The target is a bacterial protein annotated as "pyridoxamine 5'-phosphate oxidase putative domain-containing protein".

Target sequence: MSVKVDLDRLTDVLADFGFAYLISVGDDYRAHTVAVDPVLRDGRLDVGTVGRHTRENTALHGDVTIVWPPSEPGGYSLIVDGRAHQASESLSIEPSRAVLHRKATPESPSTSPDCLHDCEPLEK

Starting nanobody, numbered sequentially rather than by an antibody scheme: QLQLVESGGGLVQAGGSMRLSCAASRNFINYTMGWHRQAPGKQRELVAKIIVDRTFYADSVKGRFTISRDNTKNTVYLQMNSLKVEDTAVYYCAAERFAGVPKYWGQGTQVTVSS

Here is the predicted structure of the unmutated complex.
């Protein structure tokens, strides 16, 4: 089950989450995943200093994903897609899409027949 | 730390309308808010939920029930129209943090729909 989070609501939603994983992809199509503590400032996620592999990946392919896992079983993950920019000493992510995601349960609301567990319902 | 108090329940005839309220002890901007119900002899079931700015409904109430909120009053509402006898239940307000439990519950309010 995925619930769209408008980017202007990201500050409020982030208040409930802790650490995150930053996922970058290089030319070998291998995901490289590292733990980060992103801070939202002026609409951008500052992830601070990252290692060489992440820097090399984001220099080649700027599209990245950040995942905040739930703090307890059954909670939502926050998933943010964005564009990475290397700024002097730190990596900054400009968000483009955000969702709250968890596996559907018997109590989950209905979704569109064209949506699986990781997309927003098509109807309003 | 979040306290929820339901009100507005009572007796109503089939086809009638009723509005339930849930007053929260503080703002709930970073919570999922919802209504559940438990009929005699049945398990508690989800009725309606607000997640961020999206609303979701059980199939049995779609088109008849509307969940809404007033953040300035720290209140969540359930408008129930075209009520049926099978809507008879204790209705509970619930709040849940996005990243996980705990889940906070109100004491419940009885809704009885007579034929």
């Amino acid at each position: 089950m995925s619930v769209k989070v408008d980017l202007d609501r990201l500050t409020d939603v982030l208040a409930d989450f802790g650490f995150a994983y930053l996922i970058s992809v290089g030319d070998d199509y291998r995901a490289h995943t590292v733990a980060v503590d992103p801070v939202l400032r002026d609409g951008r996620l500052d992830v601070g200093t990252v290692g060489r592999h992440t820097r090399e990946n984001t220099a080649l392919h700027g599209d990245v994903t950040i995942v905040w896992p739930p703090s307890e079983p059954g909670g939502y993950s926050l998933i943010v897609d964005g564009r990475a920019h290397q700024a002097s000493e730190s990596l900054s992510i400009e968000p483009s899409r955000a969702v709250l995601h968890r596996k559907a349960t018997p109590e989950s609301p209905s979704t569109s027949p064209d949506c699986l567990h990781d997309c927003e319902p098509l109807e309003k | 730390q979040l306290q929820l108090v339901e009100s507005g329940g009572g007796l109503v005839q089939a086809g009638g309308s009723m509005r339930l309220s849930c007053a929260a002890s503080r703002n709930f901007i970073n919570y999922t808010m919802g209504w559940h119900r438990q009929a005699p002899g049945k398990q508690r079931e989800l009725v309606a939920k607000i997640i961020v700015d999206r609303t979701f409904y059980a199939d049995s109430v779609k088109g008849r029930f509307t969940i809404s909120r007033d953040n300035t009053k720290n209140t969540v509402y359930l408008q129930m129209n075209s009520l049926k006898v099978e809507d008879t239940a204790v209705y509970y307000c619930a709040a849940e943090r996005f990243a996980g439990v705990p889940k906070y519950w109100g004491q419940g309010t009885q809704v009885t729909v007579s034929s």

Every structure and outcome here is a computed prediction, and none has been measured in the lab.

## Variant 1: I51V and D53G

Problem: If I51V and D53G are the only differences from the starting nanobody, our first template, does predicted binding stay the same?

Solution: No, it decreases. In the template's CDR2 loop, Ile51 rests against target Val3, while Asp53 forms a salt bridge with target Arg9 and sits near the like-charged target Asp6. The variant cannot be placed reliably on the target. Shortening one side chain and deleting the other plausibly costs more than relieving the repulsion gains.

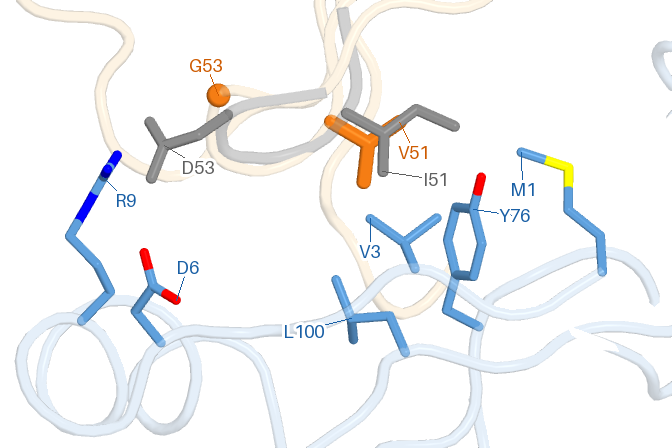
I51V and D53G near target Val3, Asp6 and Arg9, with old side chains in gray, new ones in orange and target residues in blue. Here and below, any dashes link polar atoms that lie close in one sampled model; the text goes by what most predictions agree on, which may be fewer bonds.

## Variant 2: R54L and R97Y

Problem: True or false: R54L with R97Y makes little difference to predicted binding.

Solution: False; it deteriorates sharply. Both binder arginines make salt bridges in the template, Arg54 with target Glu120 and Arg97 with target Asp16. Neutral replacements cannot keep those pairings, which may explain the drop, although the variant's own binding geometry is uncertain.

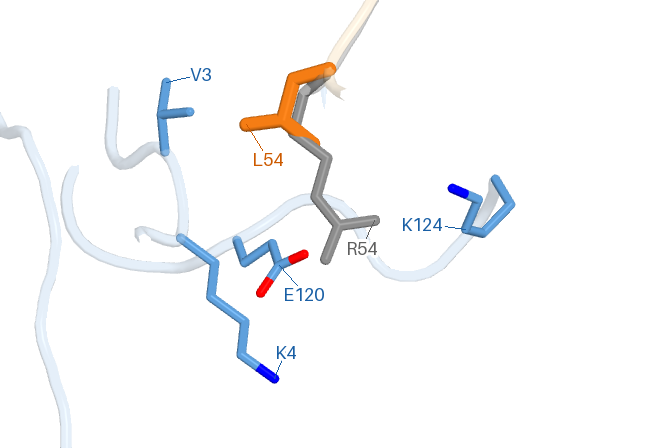
R54L overlaid on the template's pose, near target Val3, Lys4 and Glu120.

## Variant 3: D53G and E96K

Problem: How does the variant with D53G and E96K stack up against the template?

Solution: Behind it on predicted binding. The template's Asp53 and Glu96 pair with target Arg9 and Arg102, respectively. No dependable complex emerges for the variant, but glycine removes one charge and lysine would set a positive charge beside Arg102, so either could hurt.

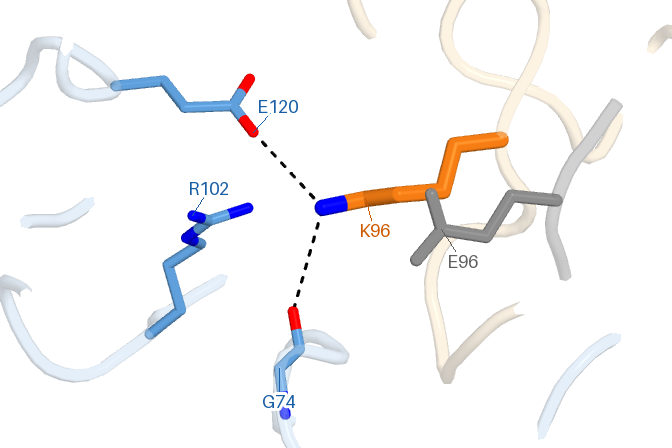
E96K with target Gly74, Arg102 and Glu120.

## Variant 4: D53G and F56N

Problem: Is the variant with D53G and F56N expected to bind worse?

Solution: Yes, much worse. The binder again gives up its bridge to target Arg9, along with the Phe56 ring that covers target Met1 and Val3. The fall is steeper than in the other D53G variants, suggesting that asparagine adds to the damage, but the modelled placement is too uncertain to show how.

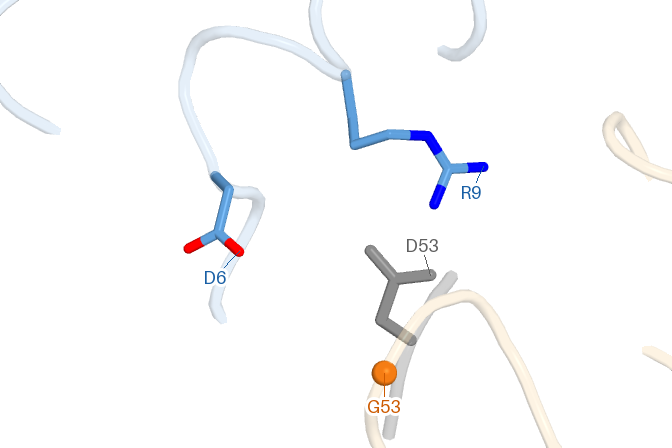
D53G superimposed on the template's pose, beside target Asp6 and Arg9.

## Variant 5: F98I and V101T

Problem: Estimate whether F98I with V101T improves, impairs or maintains binding.

Solution: It is predicted to improve binding, and this variant becomes the template. In the binder's CDR3, Phe98 lay against target Val13, Asp16, Phe17 and Leu100. Ile98 nestles against target Phe17, Tyr76 and Leu100, keeping the backbone hydrogen bond to Tyr76. Binder Thr101 only grazes target Glu72, where valine had packed.

A compact, branched side chain may fit the hydrophobic patch better, and threonine may suit an acidic neighbour. Neither change is tested alone.

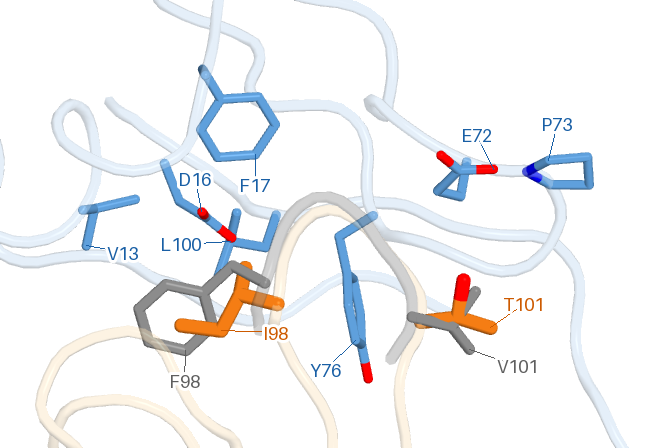
F98I and V101T among target Phe17, Glu72, Tyr76 and Leu100.

## Variant 6: T32N and G100I

Problem: Categorise T32N with G100I: affinity-enhancing, affinity-reducing or affinity-neutral.

Solution: Affinity-reducing, in the prediction. Binder position 32 hardly reaches target Tyr76 either way. Binder Ile100 now presses on target Ser71 and Glu72, but its neighbour Ala99 loses backbone hydrogen bonds to those same residues. Glycine's small size and flexibility may be what lets this loop lie close.

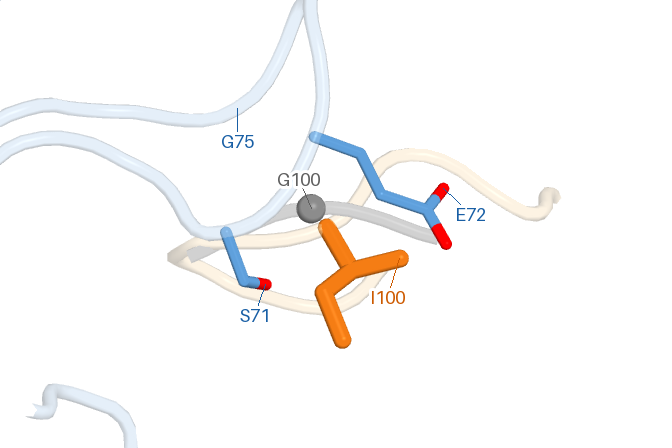
G100I beside target Ser71, Glu72 and Gly75.

## Variant 7: I29L and E96P

Problem: If only I29L and E96P separate a variant from the template, does computed binding stay the same?

Solution: No, it falls steeply. In the template, Ile29 leans on target Asp12 and Glu96 pairs with target Arg102. Leucine is a mild swap, whereas proline removes the charge and constrains the CDR3 backbone. That makes proline the likelier culprit, though there is no trustworthy structure to check.

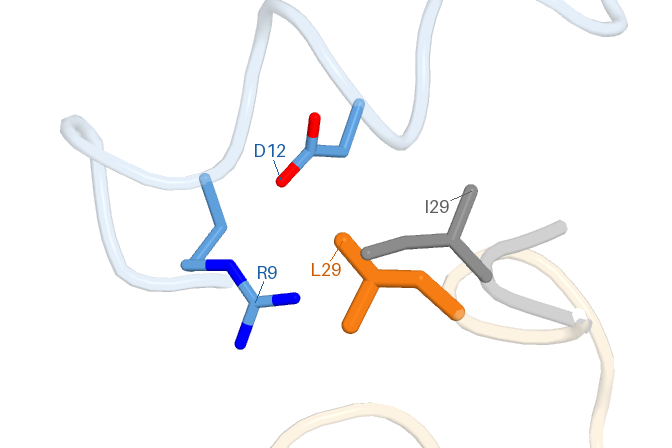
I29L laid over the template's pose, near target Arg9 and Asp12.

## Variant 8: D53I and E96A

Problem: True or false: D53I with E96A leaves predicted binding nearly untouched.

Solution: False; it deteriorates badly. The binder loses the acidic partners of both target Arg9 and Arg102, and finds no convincing position on the target. As in variant 3, the result suggests that at least one of these salt bridges matters.

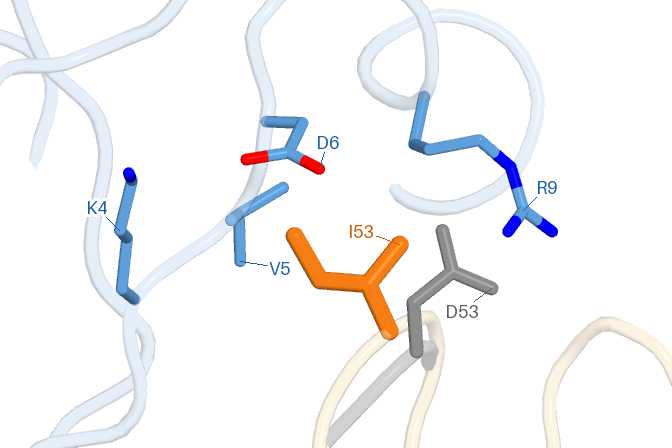
D53I overlaid on the template's pose, with target Lys4, Asp6 and Arg9.

## Variant 9: R54W and R97K

Problem: How does the variant with R54W and R97K compare with the template?

Solution: It trails in predicted binding. In this template, Arg54 touches target Val3 and Lys4 and bridges to target Asp6. Trp54 keeps Val3 and reaches target Asp114, but has no salt bridge. Binder Val52 also loses target Val13, and binder Phe56 loses target Met1 and Val3. Since Lys97 preserves the binder's bridge to target Asp16, the bulky tryptophan unsettling CDR2 seems the better explanation.

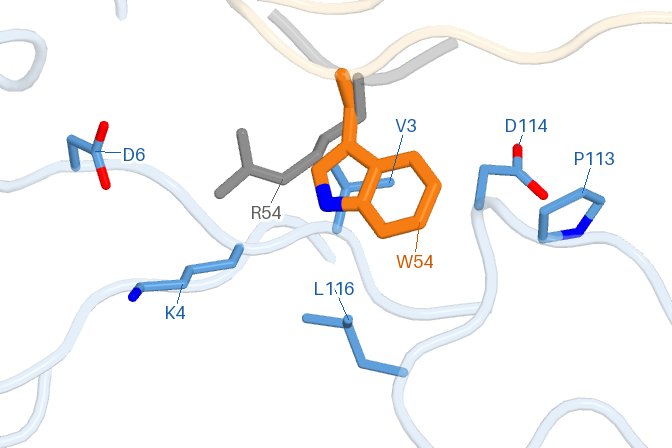
R54W near target Val3, Lys4, Asp6 and Asp114.

## Variant 10: V52A and R97S

Problem: Are V52A and R97S going to weaken modelled binding?

Solution: Yes, by a lot. The template's Val52 fits against target Arg9 and Val13, and its Arg97 pairs with target Asp16, all on a helical stretch. The variant's placement is unresolved, but the shorter side chains probably loosen both the packing and the charge pairing there.

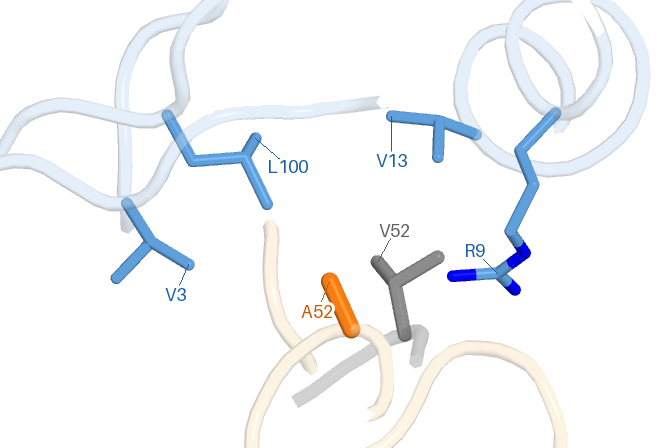
V52A with target Val3, Arg9, Val13 and Leu100.

## Variant 11: I29Y and K49E

Problem: Estimate whether I29Y with K49E improves, impairs or maintains binding.

Solution: The prediction is that it impairs binding. Binder Tyr29 keeps isoleucine's contact with target Asp12 and adds a hydrogen bond to target Arg9. Binder Lys49 sat near the like-charged target Arg102, yet Glu49 fails to pair with that arginine and merely brushes target Pro109.

Meanwhile, binder Glu96 loses its bridge to Arg102 and binder Val52 loses target Val13. These losses apparently outweigh the added contacts.

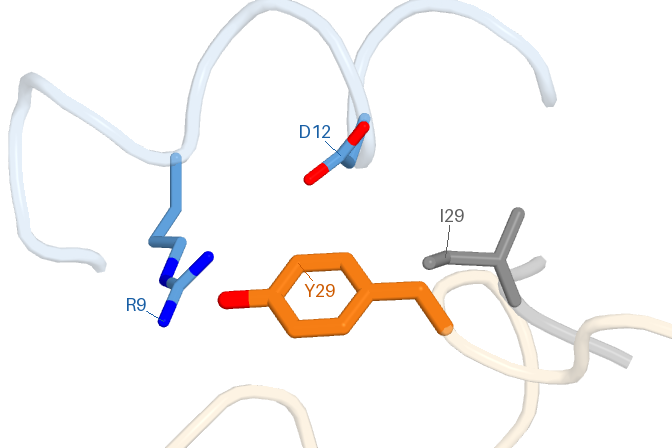
I29Y beside target Arg9 and Asp12.

## Variant 12: T32V and F56D

Problem: Is T32V with F56D affinity-enhancing, affinity-reducing or affinity-neutral?

Solution: Affinity-neutral as computed, so the template stays. Binder position 32 remains marginal. Binder Asp56 leaves phenylalanine's patch of target Met1, Val3 and Pro109 to pack against target Leu116 and hydrogen-bond with His117, though near the like-charged Asp118. Binder Leu46 and Lys49 also pick up contacts along this stretch. The new interactions seem to compensate for the old.

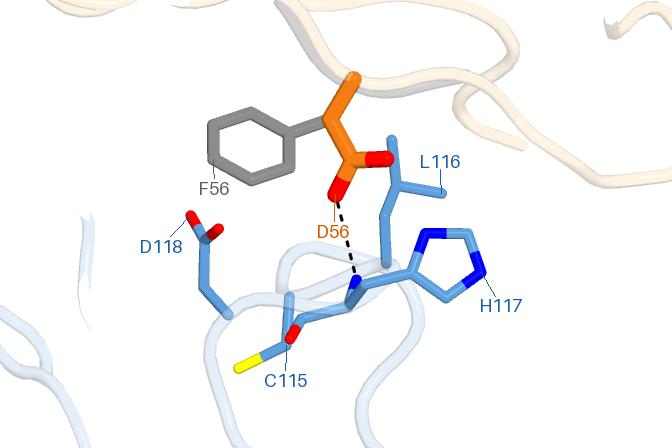
F56D near target Leu116, His117 and Asp118, with the template laid onto the new pose.

## Variant 13: N30T and P102R

Problem: With N30T and P102R as the only differences, would predicted binding remain the same?

Solution: No, it increases, and both changes enter the template. In CDR1, Thr30 keeps asparagine's contact with target Asp16 and adds target Ala15, perhaps helped by its methyl group. Binder Arg102 just skims target Glu72, where proline had no lasting contact.

Nearby, binder Thr101 gains hydrogen bonds to Glu72 as binder Ala99 loses its backbone bond there, and the binder's Ile98 backbone bonds to target Asp16. Some of the benefit may therefore come indirectly, through CDR3 settling differently.

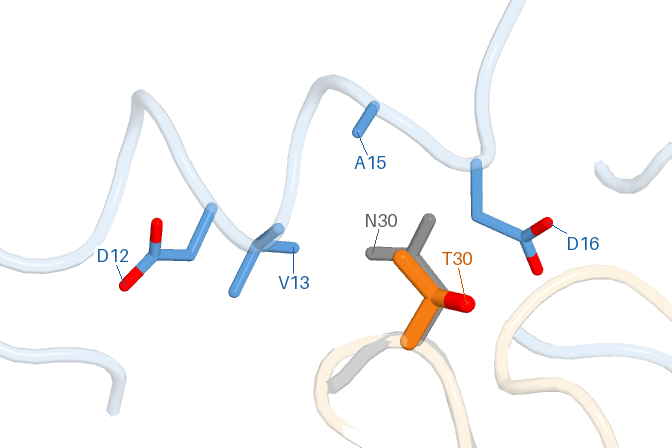
N30T next to target Asp12, Ala15 and Asp16.

## Variant 14: R54N and F56D

Problem: True or false: R54N with F56D has very little effect on modelled binding.

Solution: False; it deteriorates. Binder Asn54 trades arginine's salt bridge with target Asp6 for a hydrogen bond to the target's Lys4 backbone, and binder Asp56 again moves to target Leu116 and His117. This time the nanobody shifts, and its Glu96 loses target Arg102. Altering both CDR2 contacts together may leave too little to hold it in place.

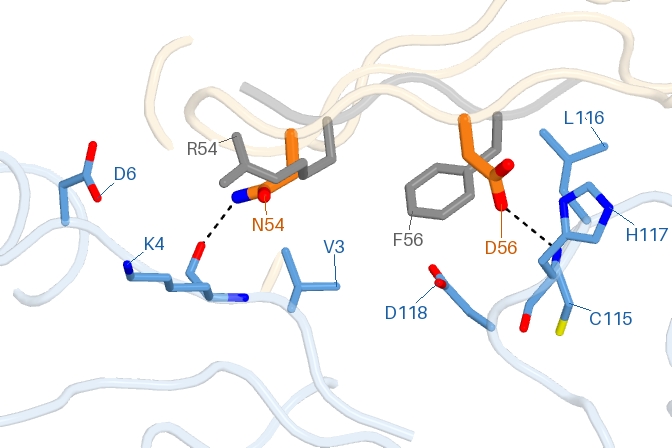
R54N and F56D with target Lys4, Asp6, Leu116 and His117.

## Variant 15: T55I and A99S

Problem: How does the variant with T55I and A99S stack up against the template?

Solution: Ahead on predicted binding, so it takes over as the template. Binder Ala99 could hydrogen-bond only through its backbone. Ser99 keeps those bonds, adds hydroxyl bonds to target Asp16 and Ser71, packs against target Phe17 and Pro70, and restores the backbone link to target Glu72.

Binder position 55 makes no lasting contact before or after. A small hydroxyl in a polar niche is thus the likelier cause, though Ile55 could help indirectly.

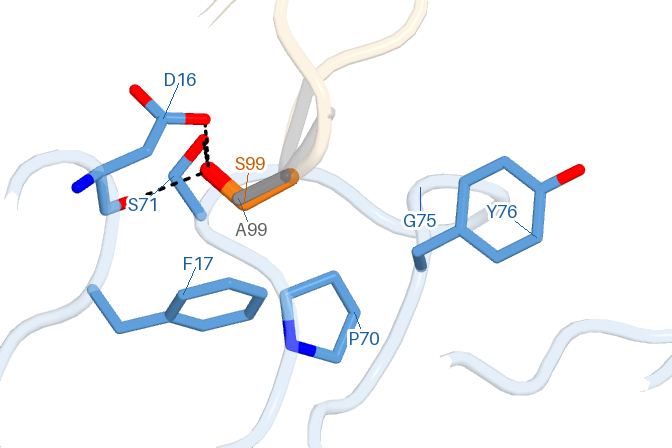
A99S among target Asp16, Phe17, Pro70 and Ser71.

## Variant 16: M33V and K103P

Problem: Is the variant with M33V and K103P predicted to bind worse?

Solution: No, about equally, and the template is kept. Binder position 33 does not engage the target in either form. Pro103 gives up the salt bridge from binder Lys103 to target Glu107, and binder Phe56 loses some packing. Apparently not every salt bridge is essential.

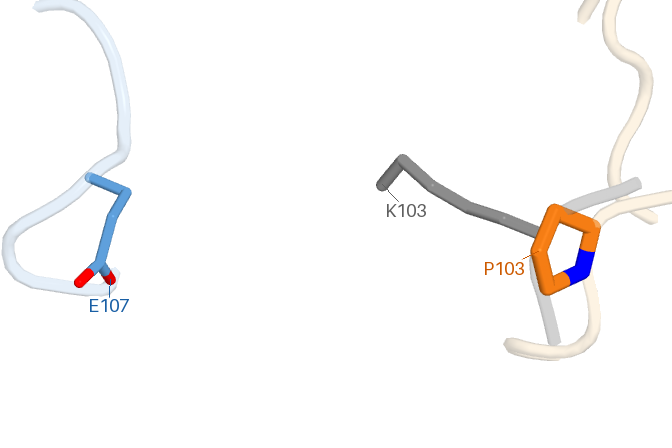
K103P and target Glu107.

## Variant 17: T30N and S99A

Problem: Estimate whether T30N with S99A improves, impairs or maintains binding.

Solution: It is expected to impair binding. Both changes restore the binder's starting residues. Asn30 loses target Ala15, Ala99 lacks the hydroxyl that bonded to target Asp16 and Ser71, and binder Phe56 slips off target Met1 and Val3. This supports the value of Thr30 and Ser99 as a pair without separating their contributions.

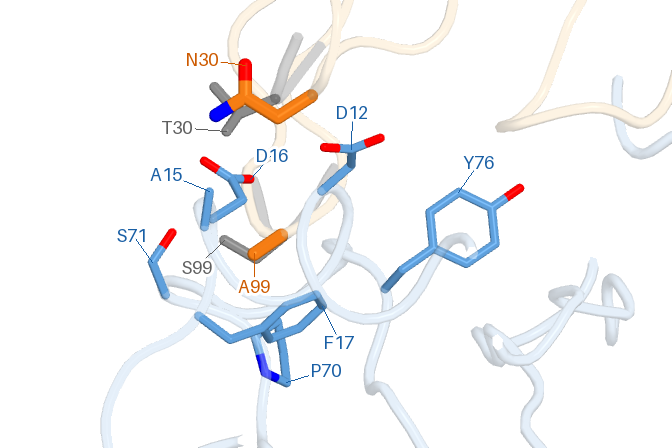
T30N and S99A near target Ala15, Asp16, Phe17 and Ser71.

## Variant 18: M33V and R54N

Problem: Categorise M33V with R54N: affinity-enhancing, affinity-reducing or affinity-neutral.

Solution: Predicted to be affinity-neutral, so neither change is adopted. Binder Val33 has no stable target contact. In this template Arg54 simply rests on target Val3, and Asn54 does the same while bonding to the target's Lys4 backbone. Unlike in variant 14, there is no salt bridge here to lose and the binder still has Phe56, which may explain the tolerance.

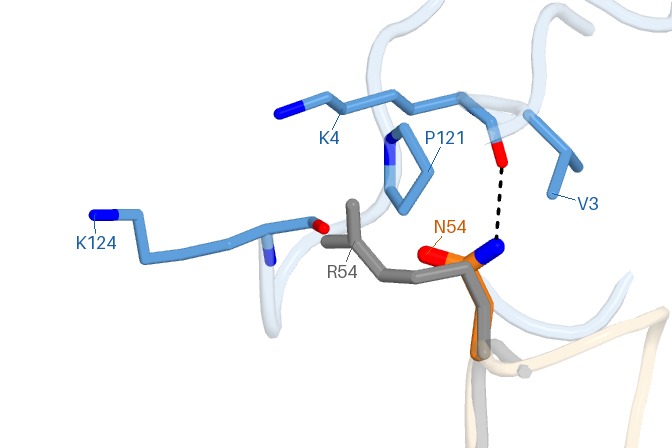
R54N beside target Val3 and Lys4.

## Variant 19: V52D and F56R

Problem: If V52D and F56R are the only differences from the template, does predicted binding hold steady?

Solution: No, it drops greatly. Binder Asp52 gains a salt bridge to target Arg9, but binder Asp53 loses its own, and valine's contact with target Val13 disappears. Binder Arg56 keeps target Pro109 and reaches target Leu122 while abandoning Met1 and Val3. Despite a new bridge from Asp53 to target Lys124, putting charges on these hydrophobic patches appears costly.

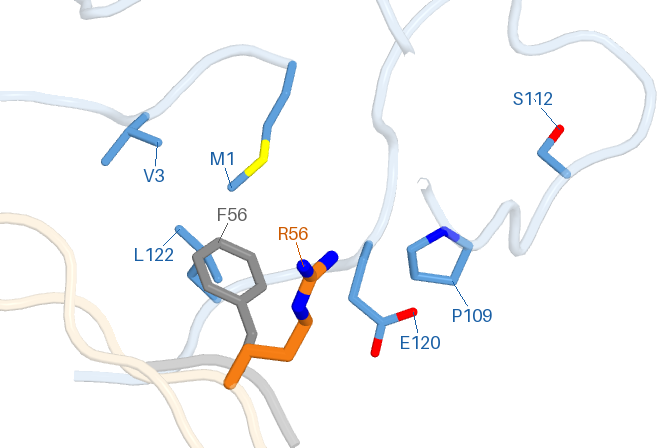
F56R with target Met1, Val3, Pro109 and Leu122.

## The final design and what the target wants

The best design is variant 15, carrying N30T, T55I, F98I, A99S, V101T and P102R. Its predicted binding is far better than the starting nanobody's, and its interface is modelled with confidence.

Final sequence: QLQLVESGGGLVQAGGSMRLSCAASRNFITYTMGWHRQAPGKQRELVAKIIVDRIFYADSVKGRFTISRDNTKNTVYLQMNSLKVEDTAVYYCAAERISGTRKYWGQGTQVTVSS

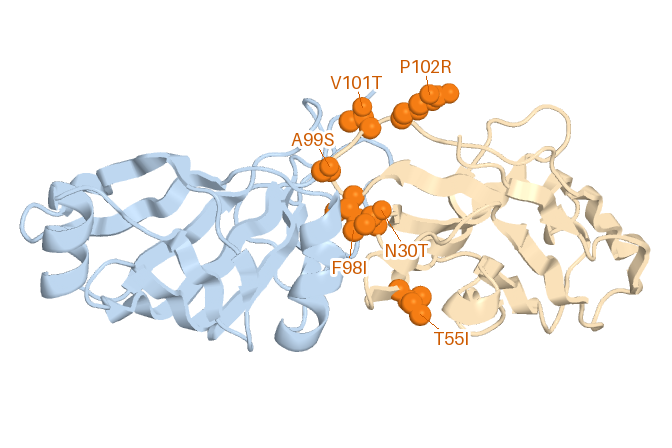
The whole final complex, with the target in pale blue, the binder in pale orange and side chains that differ from the start as orange spheres.

The predictions favor a CDR3 that fits closely between the target's Asp16 and its loop from Pro70 to Tyr76. That means a branched hydrophobic residue at binder position 98 against target Phe17, Tyr76 and Leu100, a small hydroxyl at 99 for target Asp16 and Ser71, glycine at 100, and threonine at 101 for target Glu72. Binder Ile29, Thr30 and Val52 supply compact packing along the target's helix, while binder Ile51 and Phe56 cover the hydrophobic start of the target chain.

They also favor acids at binder positions 53 and 96, facing target Arg9 and Arg102, and a positive charge at 97, facing target Asp16. Binder positions 33 and 103 look more forgiving, and 54 and 56 accept some polar replacements depending on their surroundings.

Because the changes come in pairs, lessons about single positions are inferences. With that caution, the predictions argue against bulk at binder positions 54 and 100, against charging 52 and 56 together, and against any new contact that costs an established salt bridge to target Arg9, Asp16 or Arg102.